User: The target is a glucosaminidase domain-containing protein from Bacteroidales.

Target sequence: MQNTIKNKNQAENNLPELTIPNLYKEIIRNGVIYPKMVLAQAILETRWFRSSVCRNKYNLFELTNPHTGKYYEFNHSTESVRAYFTKVQYKYKGGNYLLWLDEIGYAENPNYIMIVVDIMRGL

Starting minibinder: NETEPDPNDTPEEKEIKRKARFIAKQVKNLKGVTLDTTVLRKLIRKALNGEDITEYMAAFEKQLRSLGVSEQDVENLAFLVKLMGEPN

This is the structural model for those sequences.
Amino acid sequence: MQNTIKNKNQAENNLPELTIPNLYKEIIRNGVIYPKMVLAQAILETRWFRSSVCRNKYNLFELTNPHTGKYYEFNHSTESVRAYFTKVQYKYKGGNYLLWLDEIGYAENPNYIMIVVDIMRGL
Amino acid sequence: NETEPDPNDTPEEKEIKRKARFIAKQVKNLKGVTLDTTVLRKLIRKALNGEDITEYMAAFEKQLRSLGVSEQDVENLAFLVKLMGEPN
């Protein structure tokens, strides 16, 4: 009920429903590194797929356009998974991934890294 | 609380409790209820050790349904527990 979000293009394109298993598969399919961690980020960012940014813009990671300061708008959640790879991970050169996210200022919340650590320690 | 840290916990017990607390937090977020983690902790132990989880997973899923967790969220939570047994 509350965790399934139907994308407006789903029936026309046979795109997967947004579920935890489907999201993990999409993360793997795109070659995303640290797939458990990235899954954790999506759950956190969307509050279990209930955030308005997730529901209205299909943006699982609250990705913002640095030129406009606005959230990217997608047509399906799978596009935001692709965008996470192409807009965030492509810059990663190694080392501790969570420390790197903190160094680049990935999130405005100063407690973000500790929150992600807590989720990852559970997975 | 059955998942509270105990100074005498082994590293395995600490990990099982940590993972159980994570799942219980998700159940509380989804339905506002406190999950009894007895079945879940046994399920997590088996998952971490690569053992057959079929019976304990079925019991856990039944428990979630009895708490009013939706079919989709049962599937989501079960998947997260299965993922705990996979290497990072």
């Amino acid at each position: 009920m509350q965790n399934t979000i139907k994308n407006k293009n789903q029936a026309e394109n046979n795109l997967p429903e947004l579920t935890i298993p489907n999201l993990y598969k999409e993360i793997i399919r795109n070659g995303v590194i640290y797939p458990k961690m990235v899954l954790a980020q999506a759950i956190l960012e969307t509050r279990w797929f209930r955030s308005s940014v997730c529901r209205n813009k299909y943006n699982l990671f609250e990705l913002t356009n640095p030129h406009t300061g606005k959230y990217y708008e997608f047509n399906h959640s799978t596009e935001s998974v692709r965008a996470y790879f192409t807009k965030v991970q492509y810059k990663y050169k190694g080392g501790n991934y969570l420390l790197w996210l903190d160094e680049i200022g990935y999130a405005e919340n100063p407690n973000y890294i500790m929150i992600v650590v807590d989720i990852m320690r559970g997975l | 609380n059955e998942t509270e840290p105990d100074p005498n916990d082994t590293p395995e017990e600490k990990e099982i409790k940590r993972k159980a607390r994570f799942i219980a937090k998700q159940v509380k977020n989804l339905k506002g209820v406190t999950l009894d983690t007895t079945v879940l902790r046994k399920l997590i132990r088996k998952a971490l050790n690569g053992e057959d989880i079929t019976e304990y997973m079925a019991a856990f899923e039944k428990q979630l349904r009895s708490l009013g967790v939706s079919e989709q969220d049962v599937e989501n939570l079960a998947f997260l527990v299965k993922l705990m047994g996979e290497p990072n």

Advisor: Every structure and outcome here is computed rather than measured, with each effect judged from a modelled interface.

User: The first trial makes the binder mutations Pro5Glu and Ser66Lys, in a loop and helix 3, where neither residue keeps contact with the target. If these were the only differences from the reference, the best design so far, would binding stay the same?

Advisor: Yes, it is predicted to stay about the same. The new charges find no partners on the target, which probably explains it. The starting design remains the reference.

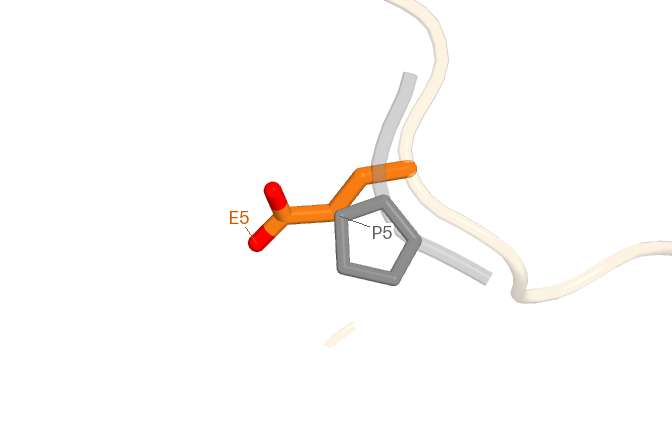
Pro5Glu, with no target residue near enough to draw; close-ups show old side chains in gray, new ones in orange and target residues in blue. In every panel, a dashed line is a polar contact in that particular model; the description keeps to bonds found in a majority of the models.

User: Lys19 in helix 1 rests on target Gly122 and hydrogen-bonds to the backbone of Arg121 and Leu123. Would you expect Lys19His to loosen the hold?

Advisor: No, the predicted hold is essentially unchanged. Histidine bonds to the backbone of target Gly122 instead, which may compensate. Lys19 stays.

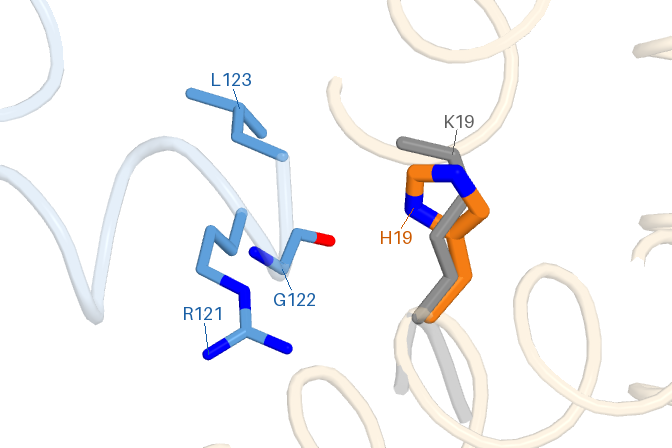
Lys19His beside target Arg121, Gly122 and Leu123.

User: Gln72 in helix 4 lies against target Thr19, and the terminal Asn88 grazes target Lys36 and Met120. Verdict on Gln72Leu with Asn88Tyr?

Advisor: Detrimental in the prediction, so neither is kept. Leu72 still meets target Thr19, while Tyr88 leans on target Tyr34 and forms a backbone hydrogen bond with Lys36. Elsewhere, the binder loses bonds to target Leu123 and Trp48. Neither mutation can be blamed individually.

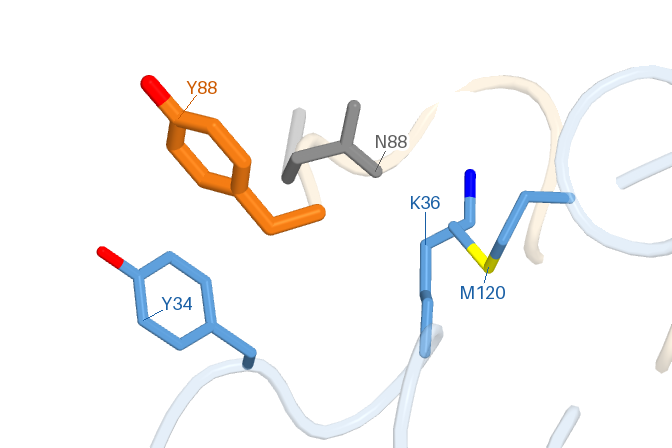
Asn88Tyr with target Tyr34, Lys36 and Met120.

User: Would Asn49Lys, off the interface in helix 2, plus Asn88Gln, at that lightly touching terminus, likely compromise the hold?

Advisor: Unlikely; the modelled hold stays about the same. Lys49 finds no partner, and Gln88 only brushes target Lys36, Met120 and Leu123, apparently too lightly to matter. The reference stands.

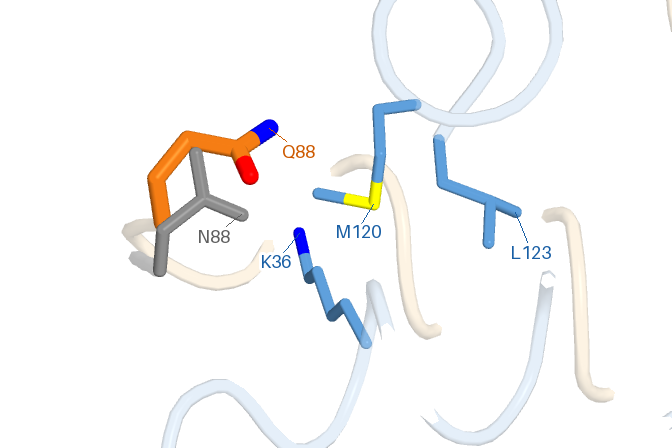
Asn88Gln near target Lys36, Met120 and Leu123.

User: Ala59 in helix 3 is clear of the target, while Gln72 meets target Thr19. Can I order Ala59Glu with Gln72Glu without worrying about losing binding?

Advisor: No, binding is predicted to drop, and both are discarded. Glu59 makes no contact, but Glu72 gives up target Thr19 and sits near target Glu17. Repulsion between these acids is plausible, though the trial does not isolate it.

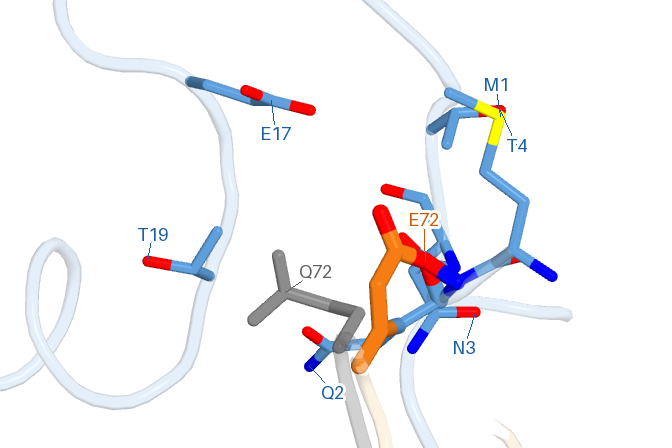
Gln72Glu with target Glu17, Thr19 and the stretch from Met1 to Thr4.

User: If Gln72Val, at that same Thr19 contact, were the only difference from the reference, would binding remain the same?

Advisor: Yes, the prediction is about level, so Gln72 stays. Valine only skims target Thr19, suggesting that close packing there is dispensable. The bonds to target Leu123 and Trp48 lost with Gln72Leu and Asn88Tyr vanish here too, so their loss alone hardly explains that pair's decline.

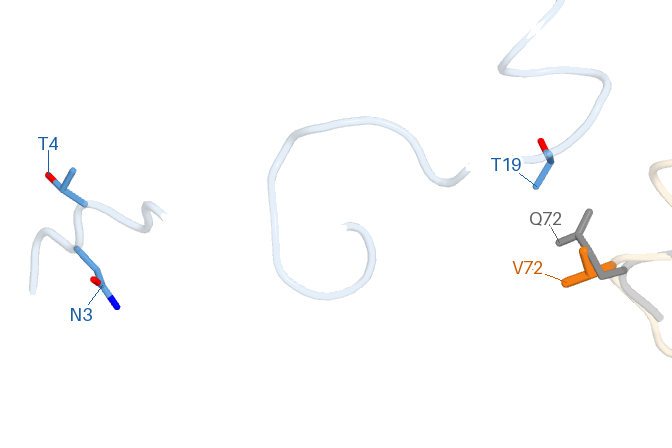
Gln72Val near target Asn3, Thr4 and Thr19.

User: Phe22 in helix 1 covers target Ile119, Gly122 and Leu123. Would you expect Phe22Leu, together with Gln72Ala at the Thr19 contact, to loosen the hold?

Advisor: Yes, the predicted hold loosens, and the reference stands. Leu22 keeps target Gly122 and Leu123 but misses Ile119, and Ala72 loses touch with the target. Since valine is tolerated at 72, the missing aromatic ring is a reasonable suspect, although alanine may contribute.

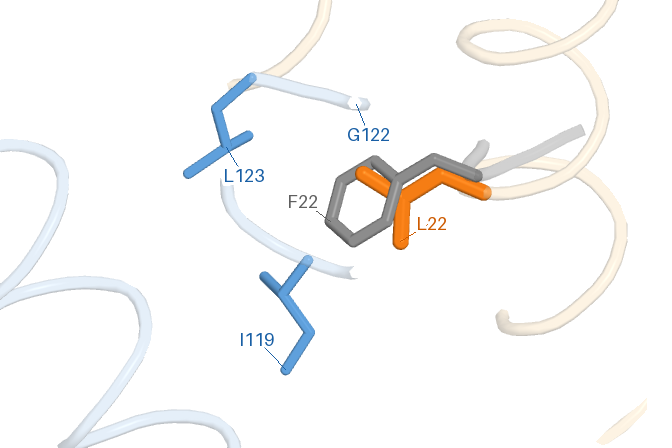
Phe22Leu with target Ile119, Gly122 and Leu123.

User: Asn29 in helix 1 has no lasting contact with the target. Verdict on Asn29Thr?

Advisor: Neutral, as computed. Threonine just reaches target Trp48, probably burying too little surface to help. It is not carried forward.

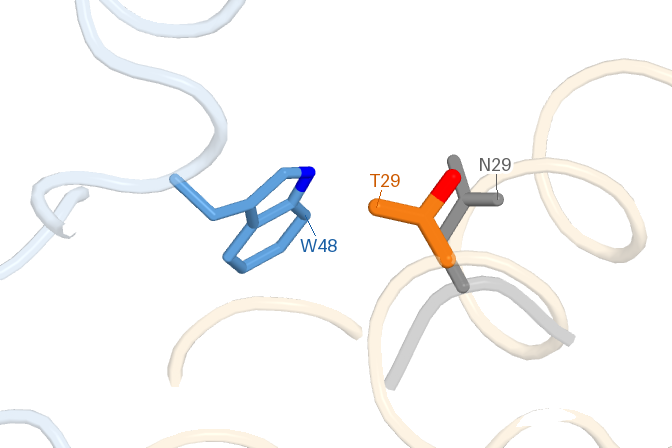
Asn29Thr near target Trp48.

User: Leu83 in helix 4 nestles against target Tyr24 and Lys36, and its backbone hydrogen-bonds to Lys36. Would Leu83Ala likely compromise the hold?

Advisor: Yes, the predicted loss is large, and Leu83 stays. The model cannot place this binder reliably, so there are no new contacts to interpret. Alanine retains the backbone groups, which points to leucine's hydrophobic bulk as an anchor.

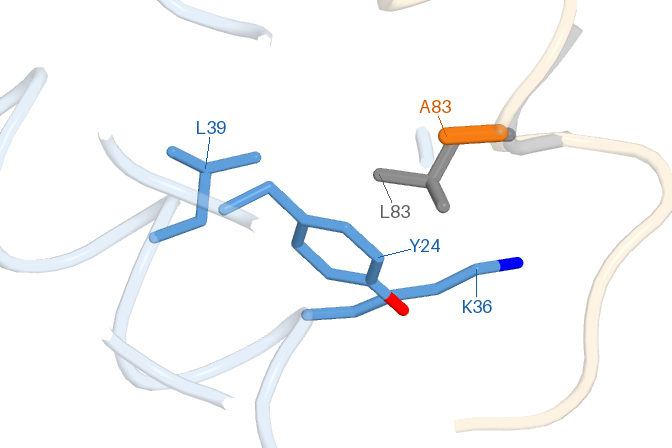
Leu83Ala with target Tyr24, Lys36 and Leu39.

User: Val69 sits in the loop before helix 4 and does not engage the target. Can I order Val69Phe without worrying about losing binding?

Advisor: Yes, binding is predicted to improve, and this becomes the reference. Phe69 does not engage the target either, although binder Lys19 gains a bond to the backbone of target Gly122. The ring might steady the binder's fold, but the contacts offer no clear explanation.

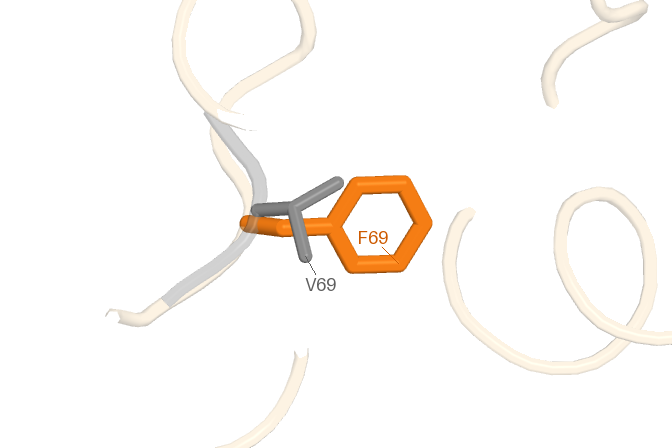
Val69Phe, with no target residue close enough to draw.

User: Gln26 in helix 1 touches and hydrogen-bonds to target Trp48, while Glu61 in helix 3 is off the interface. If Gln26Leu and Glu61Lys were the only differences from the reference, would binding remain the same?

Advisor: No, it is predicted to increase, and both join the reference. Leu26 lies against target Trp48, and Lys61 makes no contact. Binder Asp73 now hydrogen-bonds to Trp48, Gln72 to target Glu17, and Arg18 to the backbone of target Arg121, while binder Glu75 leaves target Pro21. Leucine may suit the greasy indole ring while aspartate takes over the bond, but the pair shares the credit.

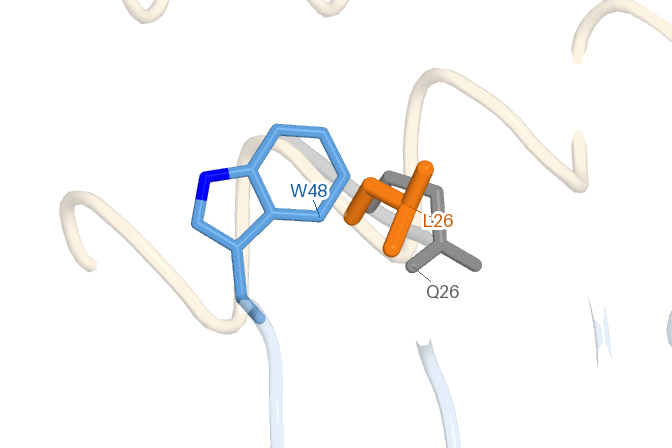
Gln26Leu beside target Trp48.

User: Lys19 now rests on target Gly122 and bonds to its backbone and that of Leu123. Pro87, in the binder's tail, grazes target Lys36. Would you expect Lys19Arg with Pro87Ser to loosen the hold?

Advisor: Yes, it loosens in the model, so neither is kept. Arg19 touches Gly122 without those bonds, Ser87 still grazes Lys36, and binder Leu80 loses target Leu123. Lysine and histidine both bond to the target backbone here, so arginine's failure to do so may matter, as may a floppier tail without proline.

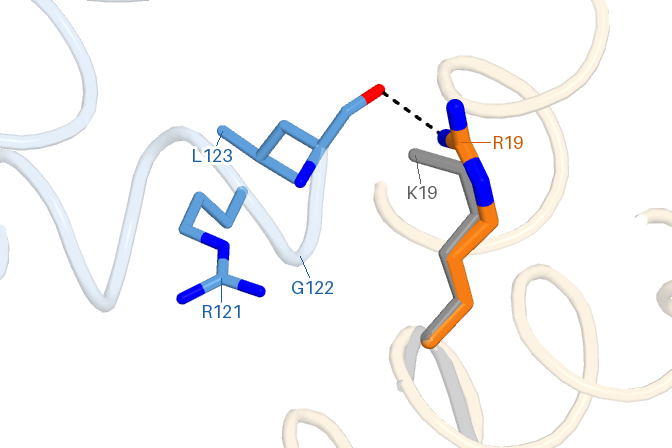
Lys19Arg with target Arg121, Gly122 and Leu123.

User: Asp73 in helix 4 bonds to target Trp48, and the backbone of Glu86 in the tail bonds to target Lys36. Verdict on Asp73Glu with Glu86Asn?

Advisor: Detrimental, by prediction, and the reference stands. Asn86 preserves the backbone bond, but Glu73 loses Trp48. Bonds from binder Gln72 to target Glu17 and binder Asn88 to target Lys36 also disappear. Glutamate may be too long for the Trp48 bond, though Asn86 could share the blame.

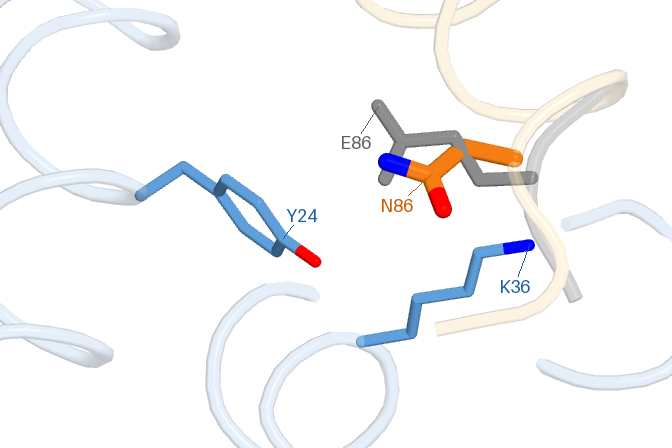
Glu86Asn near target Tyr24 and Lys36.

User: Ala47 in helix 2 and Lys82 in helix 4 both lack steady partners on the target. Would Ala47Val with Lys82Glu likely compromise the hold?

Advisor: Unlikely; the predicted hold tightens, and both enter the reference. Neither new residue contacts the target. However, binder Glu86 gains a hydrogen bond to target Tyr24 and Asn88 settles on target Met120, while binder Lys19 loses its bond to Gly122. The benefit may come indirectly from a better-seated tail, with neither mutation isolated.

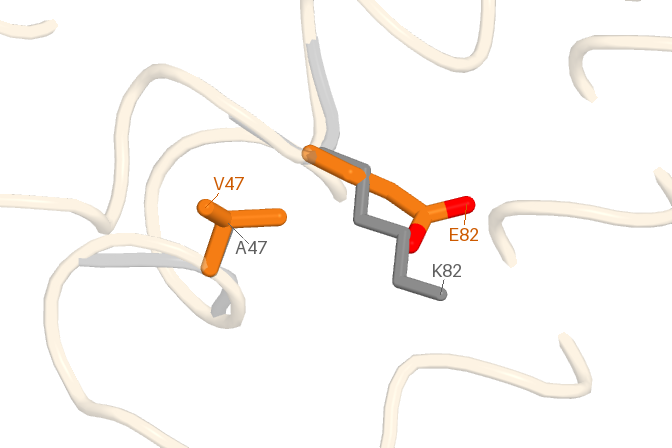
Ala47Val and Lys82Glu, with no target residue close enough to draw.

User: Leu26 and Leu30 in helix 1 both press on target Trp48. Can I order Leu26Tyr with Leu30Ile without worrying about losing binding?

Advisor: No, predicted binding drops, so both leucines stay. Tyr26 keeps Trp48, but Ile30 leaves it and only brushes target Arg50. Binder Phe22 gains contact with Trp48, while Asp73 loses its bond and Asn76 its packing there. Together, the new shapes seem to disturb the fit around the indole.

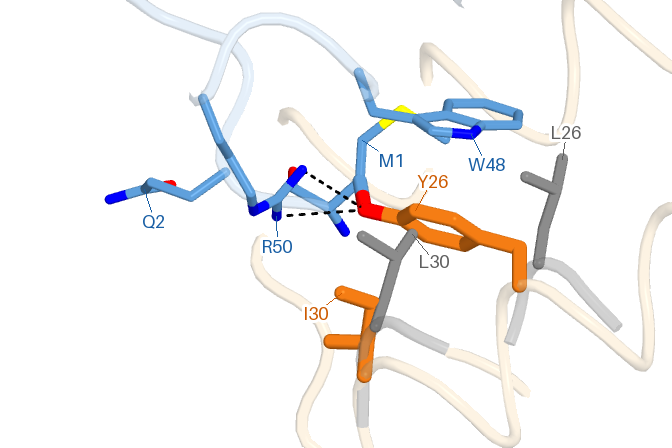
Leu26Tyr and Leu30Ile with target Met1, Gln2, Trp48 and Arg50.

User: Asp73 both touches and hydrogen-bonds to target Trp48. If Asp73Trp were the only difference from the reference, would binding remain the same?

Advisor: No, it is predicted to decrease, and Asp73 stays. The new tryptophan merely skims Trp48, and binder Leu30 and Asn76 lose contact with it, although Phe22 gains some. As glutamate also misses the bond, this position appears to suit a short hydrogen-bond acceptor.

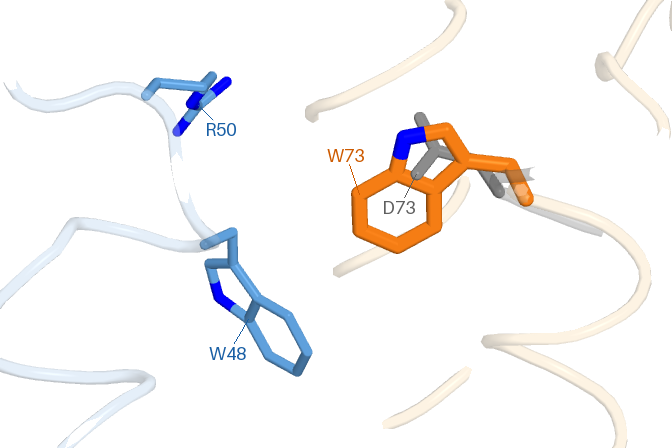
Asp73Trp near target Trp48 and Arg50.

User: Phe22 spans target Ile119, Gly122 and Leu123, and Leu30 touches target Trp48. Would you expect Phe22Ile with Leu30Gln to loosen the hold?

Advisor: Yes, the predicted hold loosens sharply, and both are dropped. Ile22 meets target Asp118 and Gly122 but loses Ile119 and Leu123. Gln30 keeps Trp48 and adds a hydrogen bond to target Arg50. Both replacements tried at 22 miss Ile119, suggesting that phenylalanine's reach matters, though neither is tested alone.

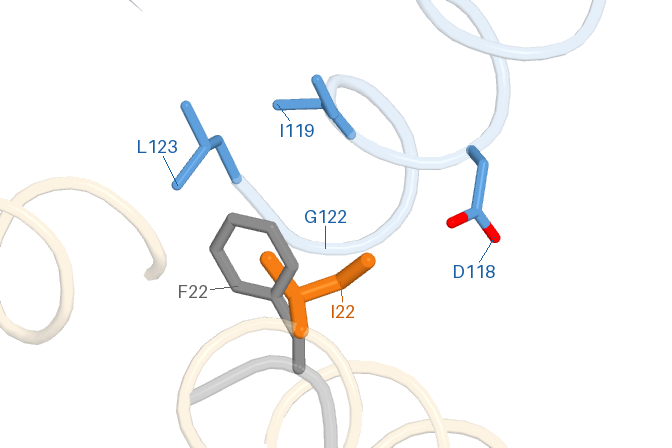
Phe22Ile with target Asp118, Ile119, Gly122 and Leu123.

User: Leu80 in helix 4 sits among target Ile20, Trp48 and Leu123. Verdict on Leu80Phe?

Advisor: Strongly detrimental in the prediction, so Leu80 stays. Phenylalanine keeps those neighbours and adds target Ile43, yet the binder loses its bonds to target Leu123 and Glu17 and its packing against Met120. The ring probably overfills the pocket and shifts the binder.

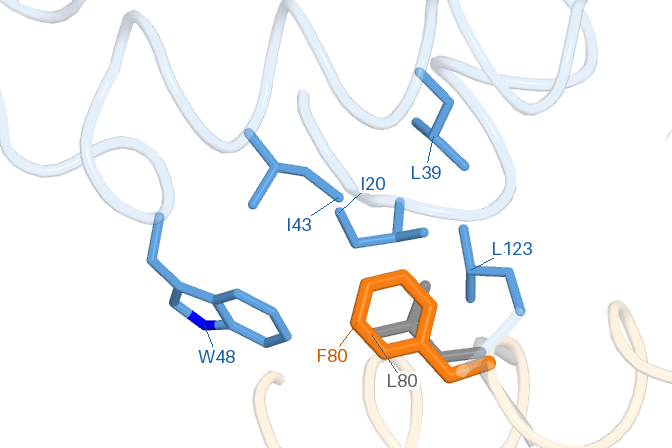
Leu80Phe among target Ile20, Leu39, Ile43, Trp48 and Leu123.

User: Which design is best overall?

Advisor: The one carrying Gln26Leu, Ala47Val, Glu61Lys, Val69Phe and Lys82Glu. It is predicted to bind far better than the start, with a confidently modelled interface.

Final sequence: NETEPDPNDTPEEKEIKRKARFIAKLVKNLKGVTLDTTVLRKLIRKVLNGEDITEYMAAFKKQLRSLGFSEQDVENLAFLVELMGEPN

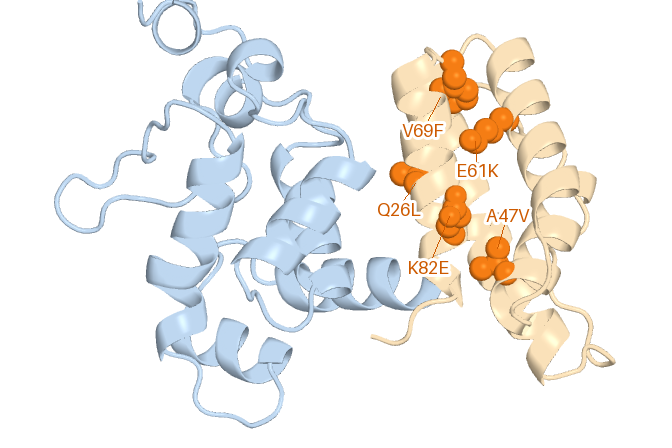
The final complex, with the target in pale blue, the binder in pale orange and side chains that differ from the start as orange spheres.

User: What does this target want from a binder?

Advisor: The predictions favor closely fitted hydrophobic side chains on helices 1 and 4. Leu80 against target Ile20, Trp48 and Leu123, and Leu83 against target Tyr24 and Lys36, have the clearest support. Phenylalanine seems to suit position 22, over target Ile119, Gly122 and Leu123, and leucines suit 26 and 30, against Trp48. Binder Asn76, Leu77, Phe79 and Met84 complete this surface but are untested.

At the edges, the predictions favor a short acceptor at 73 for target Trp48, a backbone-bonding lysine or histidine at 19, and an uncharged glutamine or valine at 72. Positions away from the interface can help too, as Phe69 shows.

They disfavor shrinking Leu83, enlarging Leu80 or putting a bulky ring at 73. On the weaker evidence of paired mutations, they also disfavor smaller aliphatic residues at 22 and an acid at 72, beside target Glu17.